Side-chain replacements in a minibinder against a DUF2442 domain-containing protein

The target was a DUF2442 domain-containing protein from Methylococcaceae.

Target sequence: MGYPYTERLRGYRQEVDFCLELGEGPTLRRVREDIAVLALTPEEQAELVDIDAGAVEFVVSLDDVAPYLLQDDPAQPLSHWWWHLGKIRAGTYPADLLPPHLRAVYTELPQAA

Starting binder sequence: RAKKLKKKIARVLKKLEEYEPEFKELFSEEFDELNEFVKKDDVSDKEAKYYFEKIKKLVQLYRIYQELNQ

Here is the predicted structure of the unmutated complex.
Amino acid sequence: MGYPYTERLRGYRQEVDFCLELGEGPTLRRVREDIAVLALTPEEQAELVDIDAGAVEFVVSLDDVAPYLLQDDPAQPLSHWWWHLGKIRAGTYPADLLPPHLRAVYTELPQAA
Amino acid sequence: RAKKLKKKIARVLKKLEEYEPEFKELFSEEFDELNEFVKKDDVSDKEAKYYFEKIKKLVQLYRIYQELNQ
Repeated sequence: MGYPYTERLRGYRQEVDFCLELGEGPTLRRVREDIAVLALTPEEQAELVDIDAGAVEFVVSLDDVAPYLLQDDPAQPLSHWWWHLGKIRAGTYPADLLPPHLRAVYTELPQAA
Repeated sequence: RAKKLKKKIARVLKKLEEYEPEFKELFSEEFDELNEFVKKDDVSDKEAKYYFEKIKKLVQLYRIYQELNQ
């Protein structure tokens, strides 16, 4: 009874919180892609907003992000921002393609050197 | 480089404590050791790398713990 968040998003939250920090997260983008097709409850949607904001913040602000996460996949739609983390880190991602909650995070954070 | 690793360790440690208080109780000695490390002002790269490997192992133990307690 210890986990204070929703179970369906546990894997994604762990990818963001642990794998980005530890330099390991080969499934982060695939996990997020799989979530995009789910019908989320309002509670789950609110949690997704929180996790997504954390992911964008880490990618923009961490000194070290695993290089393979920054190798964007041009076959994926730009609207699926999790495949375009290199553009997000570089500041070249079109901000109007982000949901409003992520747009604020993306535009307000200083770019990583 | 050691300061960056220390910050990463501190953040992961805080999240583990937040997510699973029972896991923290189960591995309290490991958590105490890591918490003492993250409090230090001056740390060597060797020391930081040692504890970075320890936090990675602790996360793996947490993943096993979750599978056993689904």

All structures and changes in binding described here were computational predictions, and none was checked by experiment.

The first variant combined K15Y in helix 1 of the binder with V59L and R63Y in helix 3. The starting design, which served as the template, had no reliable pose, so the old residues had no assignable contacts. The variant came out behind in the prediction and was dropped. It also lacked a reliable pose, leaving no contacts to explain the difference.

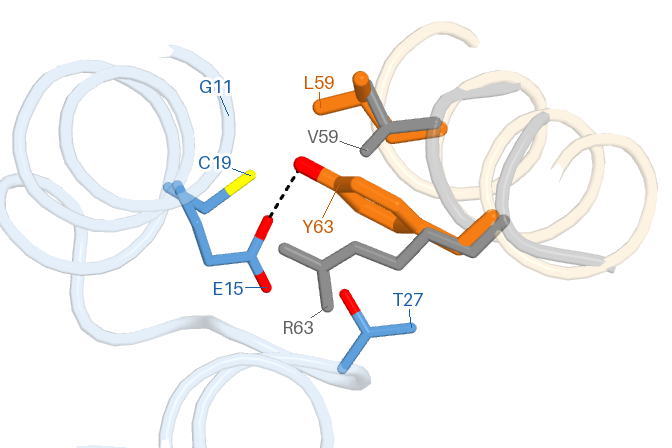
R63Y and V59L near target Gly11, Glu15, Cys19 and Thr27, with the old binder overlaid on the new pose, old side chains gray, new ones orange and target residues blue. Dashes in these pictures mark polar contacts in a single prediction; the text goes by what most predictions agree on, which may be fewer bonds.

The next variant carried E20S in a loop, E29N in helix 2 and Y65F in helix 3, again with no known contacts to lose. It was predicted to boost binding and became the template. The binder now settled into a defined pose, yet none of the new residues touched the target consistently. Shedding two negative charges may have suited this acidic target, but the contacts did not explain the gain.

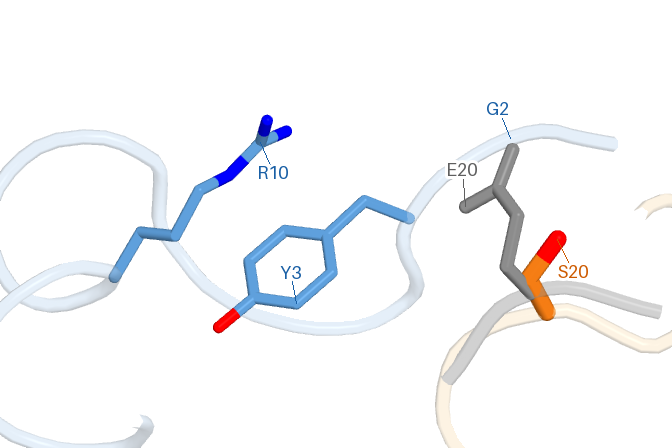
E20S with target Gly2, Tyr3 and Arg10.

K15Q and Y62F followed. Binder Lys15 had rested against target Asp17, and Tyr62, in helix 3, against target Phe18. The pair was predicted to diminish binding sharply, and the pose became uncertain. Losing a positive charge beside the aspartate or losing the tyrosine hydroxyl could have been responsible.

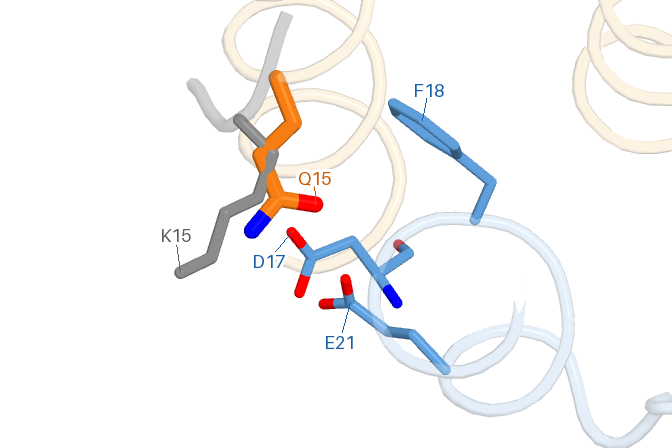
K15Q with target Asp17, Phe18 and Glu21.

F52R and Q66N both lay in helix 3, where Phe52 had packed against target Leu22 and Gln66 had formed a hydrogen bond with target Gln14. This variant fell behind in the prediction, with no dependable pose. Arginine was probably a poor partner for the nonpolar leucine, although the shorter reach of asparagine may also have mattered.

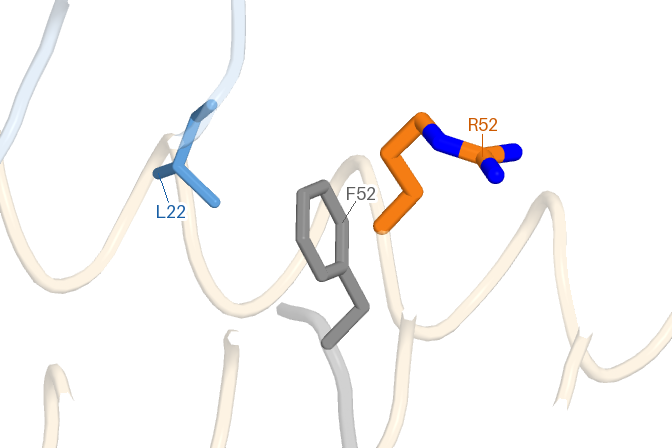
F52R with target Leu22.

R1S changed the binder's first residue, which had no stable contact, and I55L changed a helix 3 residue that only grazed target Leu22. Together they came out far ahead in the prediction, and both entered the template. Leu55 packed against target Leu22, while binder Val12 lost its contact with that residue and Ser1 made none. Leucine branches farther from the backbone than isoleucine and is more comfortable in a helix, which plausibly improved the fit. I55L was thus the likelier contributor, though it was not tested alone.

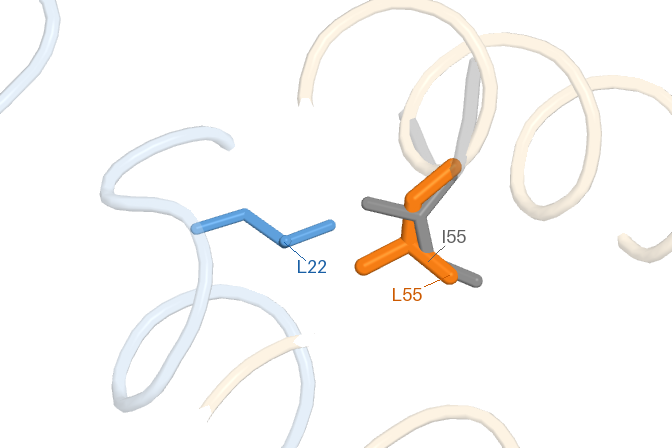
I55L with target Leu22, the old binder overlaid on the new pose.

Another variant joined K39A in helix 2, D42K in a loop and Q66A. Of the old residues, only Gln66 had reached the target, brushing its Gln14. The prediction placed this variant behind the template. None of the new side chains made a lasting contact, and so small a change at the interface offered little explanation.

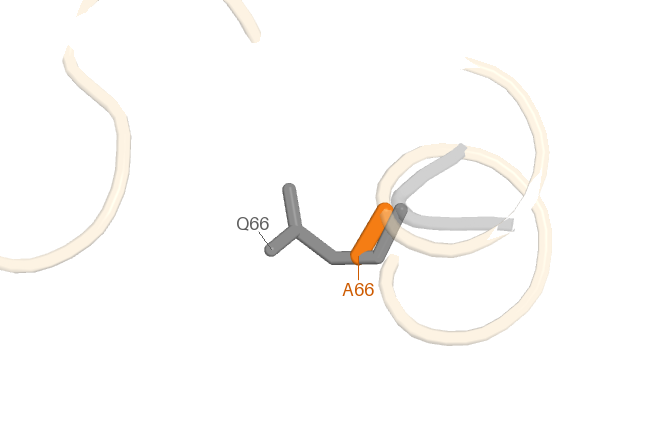
Q66A, with no target residue near enough to be drawn.

Y19L and Y62F replaced two binder tyrosines that both lay against target Gln14 and Phe18. Tyr19, in helix 1, also hydrogen-bonded to target Asp17, and Tyr62 to target Gln14. Binding was predicted to diminish greatly. Leu19 retained only target Gln14 and Phe62 only target Phe18, and binder Lys15 stopped packing on target Asp17. New contacts from binder Lys8 to target Glu21 and from binder Gln66 to target Gln14 did not compensate. Tyrosine probably suited this partly polar patch because it offered both a ring for packing and a hydroxyl for hydrogen bonding.

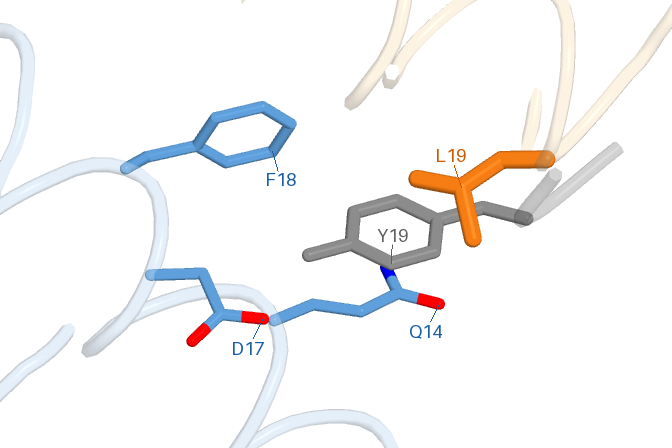
Y19L with target Gln14, Asp17 and Phe18.

K8Q, K15E and Y19E all fell in helix 1. Lys8 had hydrogen-bonded to the backbone of target Glu21, Lys15 had formed a salt bridge with target Asp17, and Tyr19 had engaged target Gln14, Asp17 and Phe18. The variant came out far behind in the prediction and had no trustworthy pose. Removing two lysines and adding two glutamates likely turned attraction to the acidic target helix into repulsion, besides sacrificing the tyrosine ring.

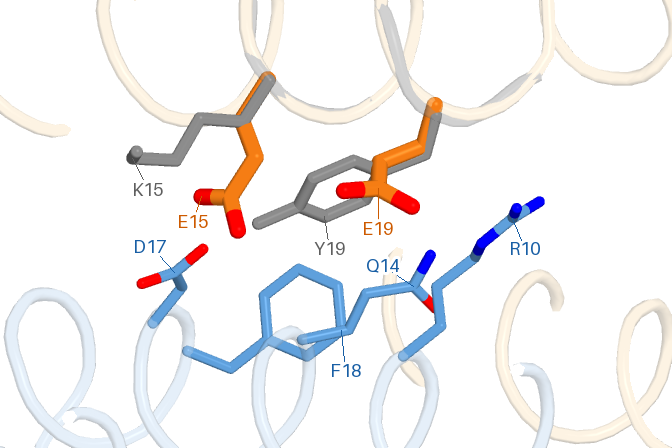
Y19E and K15E with target Arg10, Gln14, Asp17 and Phe18, the variant overlaid on the template's pose.

K15M was then combined with V38A in helix 2 and E67F in helix 3. Lys15 had packed against target Asp17 and paired with its charge, whereas Val38 and Glu67 had no regular contacts. This combination was predicted to boost binding, and all three replacements were carried forward. Met15 gave up the salt bridge but packed against both target Asp17 and Phe18, while Ala38 and Phe67 stayed off the interface. A flexible, nonpolar chain beside the phenylalanine ring may have been worth more than an exposed ion pair, although indirect effects of the other replacements remained possible.

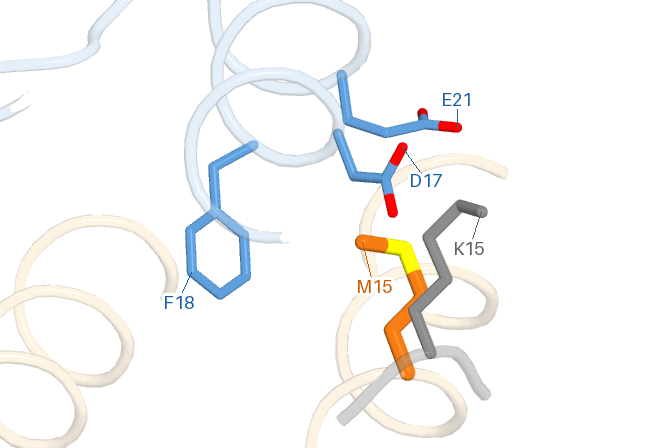
K15M with target Asp17, Phe18 and Glu21.

M15Y and R63P came next. Met15 had covered target Asp17 and Phe18, while Arg63 had formed a salt bridge with target Glu15 and leaned on target Pro26. The prediction put the variant far behind, without a settled pose. Proline removed the charge and probably distorted helix 3, since it cannot donate a backbone hydrogen bond. A rigid ring at position 15 may also have fitted poorly.

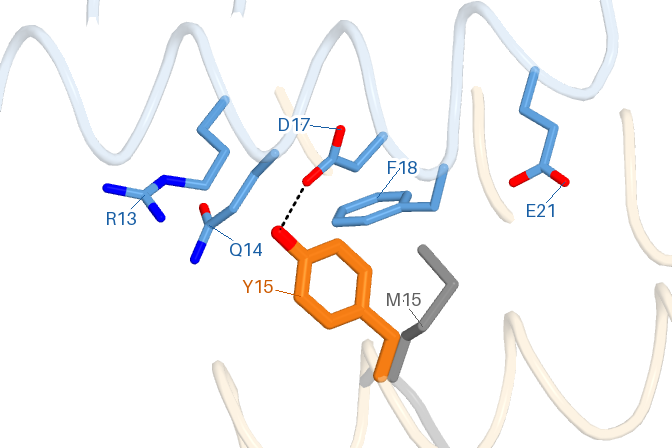
M15Y with target Arg13, Gln14, Asp17, Phe18 and Glu21.

K14I in helix 1 was paired with Q66A. Binder Lys14 had no persistent contact, and Gln66 only skimmed target Arg10 and Gln14. Predicted binding was essentially unchanged, so the template was kept. Neither new residue engaged the target, suggesting that both positions were peripheral and that K39A or D42K might have caused the earlier decline seen with Q66A.

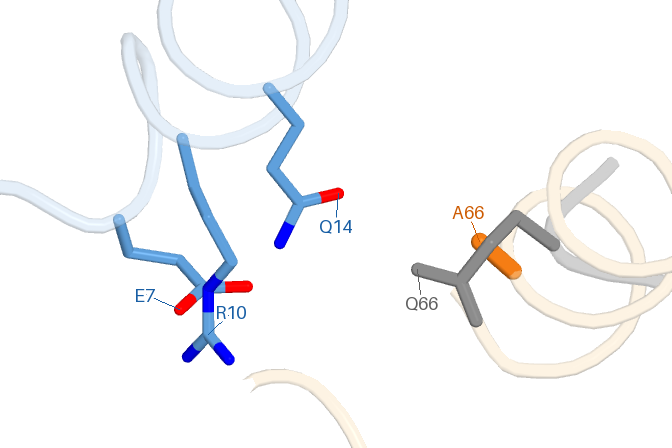
Q66A with target Glu7, Arg10 and Gln14.

V12E, M15R and F52L altered three nonpolar binder residues. Val12, in helix 1, had packed against target Glu21, Met15 against target Asp17 and Phe18, and Phe52 against target Leu22. They were predicted to diminish binding severely, and no clear pose remained. Glu12 would have faced a like charge, Arg15 would have brought a charged group beside the target's ring, and Leu52 offered less surface. Any of these could have contributed.

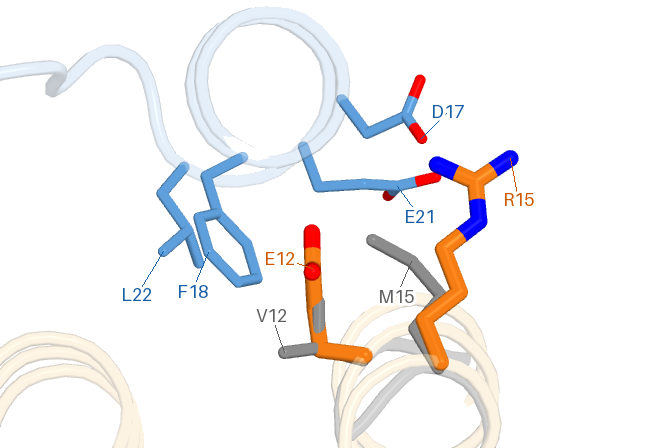
M15R and V12E with target Asp17, Phe18, Glu21 and Leu22, the variant overlaid on the template's pose.

L16F, Y19R and Y62R involved binder residues surrounding target Phe18. Leu16, in helix 1, had packed against it, as had both tyrosines, which also hydrogen-bonded to target Asp17 and Gln14, respectively. This variant came out a long way behind in the prediction and could not be placed reliably. The arginines probably dismantled the nonpolar enclosure around that ring, and the larger Phe16 may have crowded it.

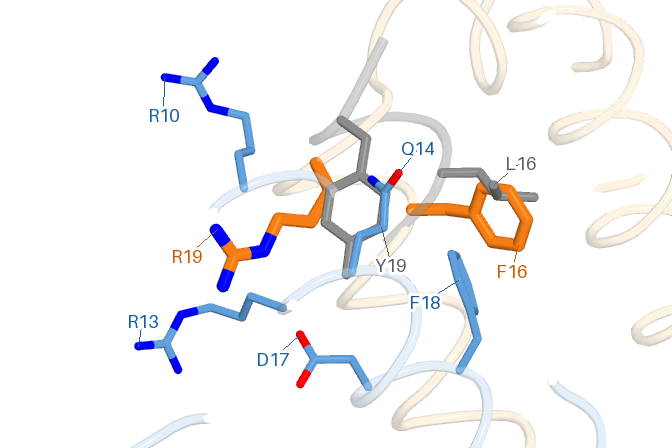
Y19R and L16F with target Arg10, Arg13, Gln14, Asp17 and Phe18.

K7G in helix 1 and E30Q in helix 2, both at positions without steady contacts, accompanied M15K, which returned lysine to the site on target Asp17 and Phe18. Binding was predicted to diminish markedly. Lys15 touched both residues and restored the salt bridge, binder Val12 reached target Phe18, and binder Gln66 hydrogen-bonded to target Gln14. However, binder Lys56 lost its packing on target Glu24, and Arg63 its packing on target Pro26. The result was consistent with a preference for methionine, but glycine may also have destabilized helix 1.

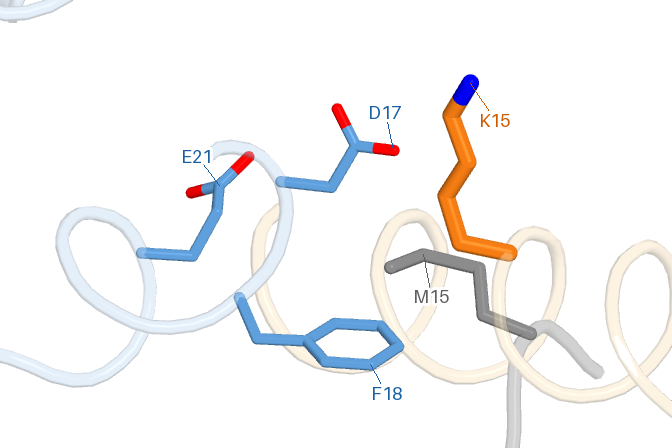
M15K with target Asp17, Phe18 and Glu21.

Y19L was tried with Q60L in helix 3. Tyr19 had packed against target Gln14 and Phe18 and hydrogen-bonded to target Asp17, while Gln60 lightly touched target Pro26. The variant landed far behind in the prediction. Leu19 preserved the packing but not the hydrogen bond, and Leu60 made no stable contact. Binder Tyr62 lost its hold on target Gln14, which hydrogen-bonded to binder Gln66 instead, and binder Lys56 slipped off target Leu22. Tyr19 therefore seemed to help position the wider interface, though Q60L could have shared the blame.

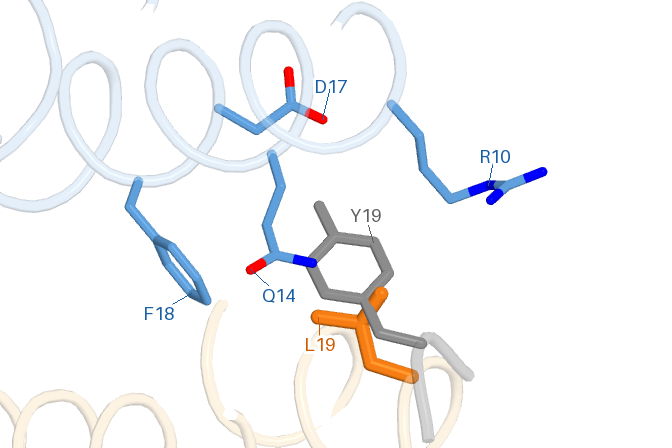
Y19L with target Arg10, Gln14, Asp17 and Phe18.

Y19V, L55F and Q66E were made together. Tyr19 had spanned target Gln14, Asp17 and Phe18, Leu55 had rested on target Leu22, and Gln66 had brushed target Arg10 and Gln14. These replacements were predicted to diminish binding greatly and left the pose unresolved. Valine lacked the tyrosine's reach and hydroxyl, phenylalanine may have been too bulky at position 55, and glutamate added negative charge against an acidic target.

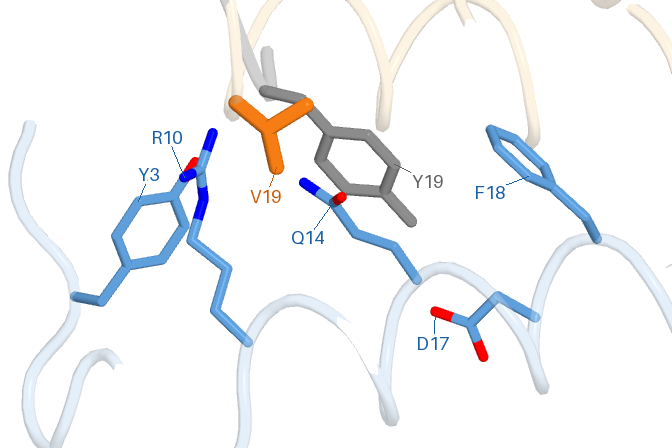
Y19V with target Tyr3, Arg10, Gln14, Asp17 and Phe18.

The best design overall was the template carrying R1S, K15M, E20S, E29N, V38A, I55L, Y65F and E67F. It came out far ahead of the starting design in the prediction, with a confidently modelled interface.

Final binder sequence: SAKKLKKKIARVLKMLEEYSPEFKELFSNEFDELNEFAKKDDVSDKEAKYYFEKLKKLVQLYRIFQFLNQ

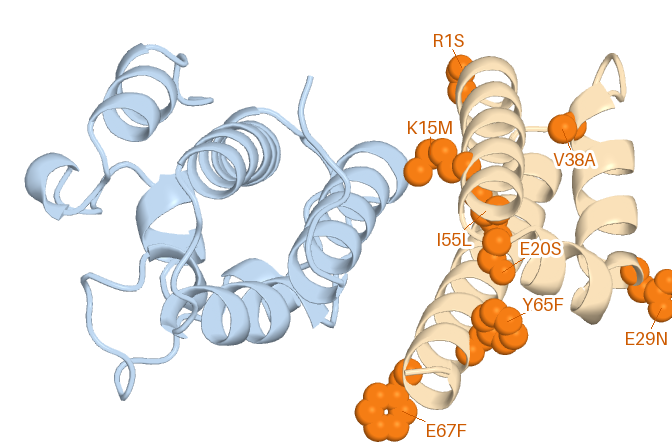
The whole final complex, with the target pale blue, the binder pale orange and side chains that differ from the start as orange spheres.

The predictions favored a binder that used helices 1 and 3 to cover target Phe18 and Leu22 with nonpolar side chains. Binder Met15, Leu16, Tyr19, Val59 and Tyr62 surrounded the phenylalanine, while Phe52, Leu55, Val59 and Lys56 met the leucine. The favored designs had flexible methionine at position 15, leucine at 55 and an aromatic ring at 52. At 19 and 62 they had tyrosines, whose hydroxyls could reach target Asp17 and Gln14. Around this core, positive binder residues matched the target's acids: Lys8 and Arg11 paired with target Glu21, against which binder Val12 also packed, Lys56 with target Glu24, and Arg63 with target Glu15.

Because replacements were always made in groups, individual preferences remained inferences. With that caveat, the predictions argued against replacing either tyrosine, putting charges into the nonpolar core, setting acidic side chains opposite target Asp17 or Glu21, and introducing proline or glycine into the contacting helices.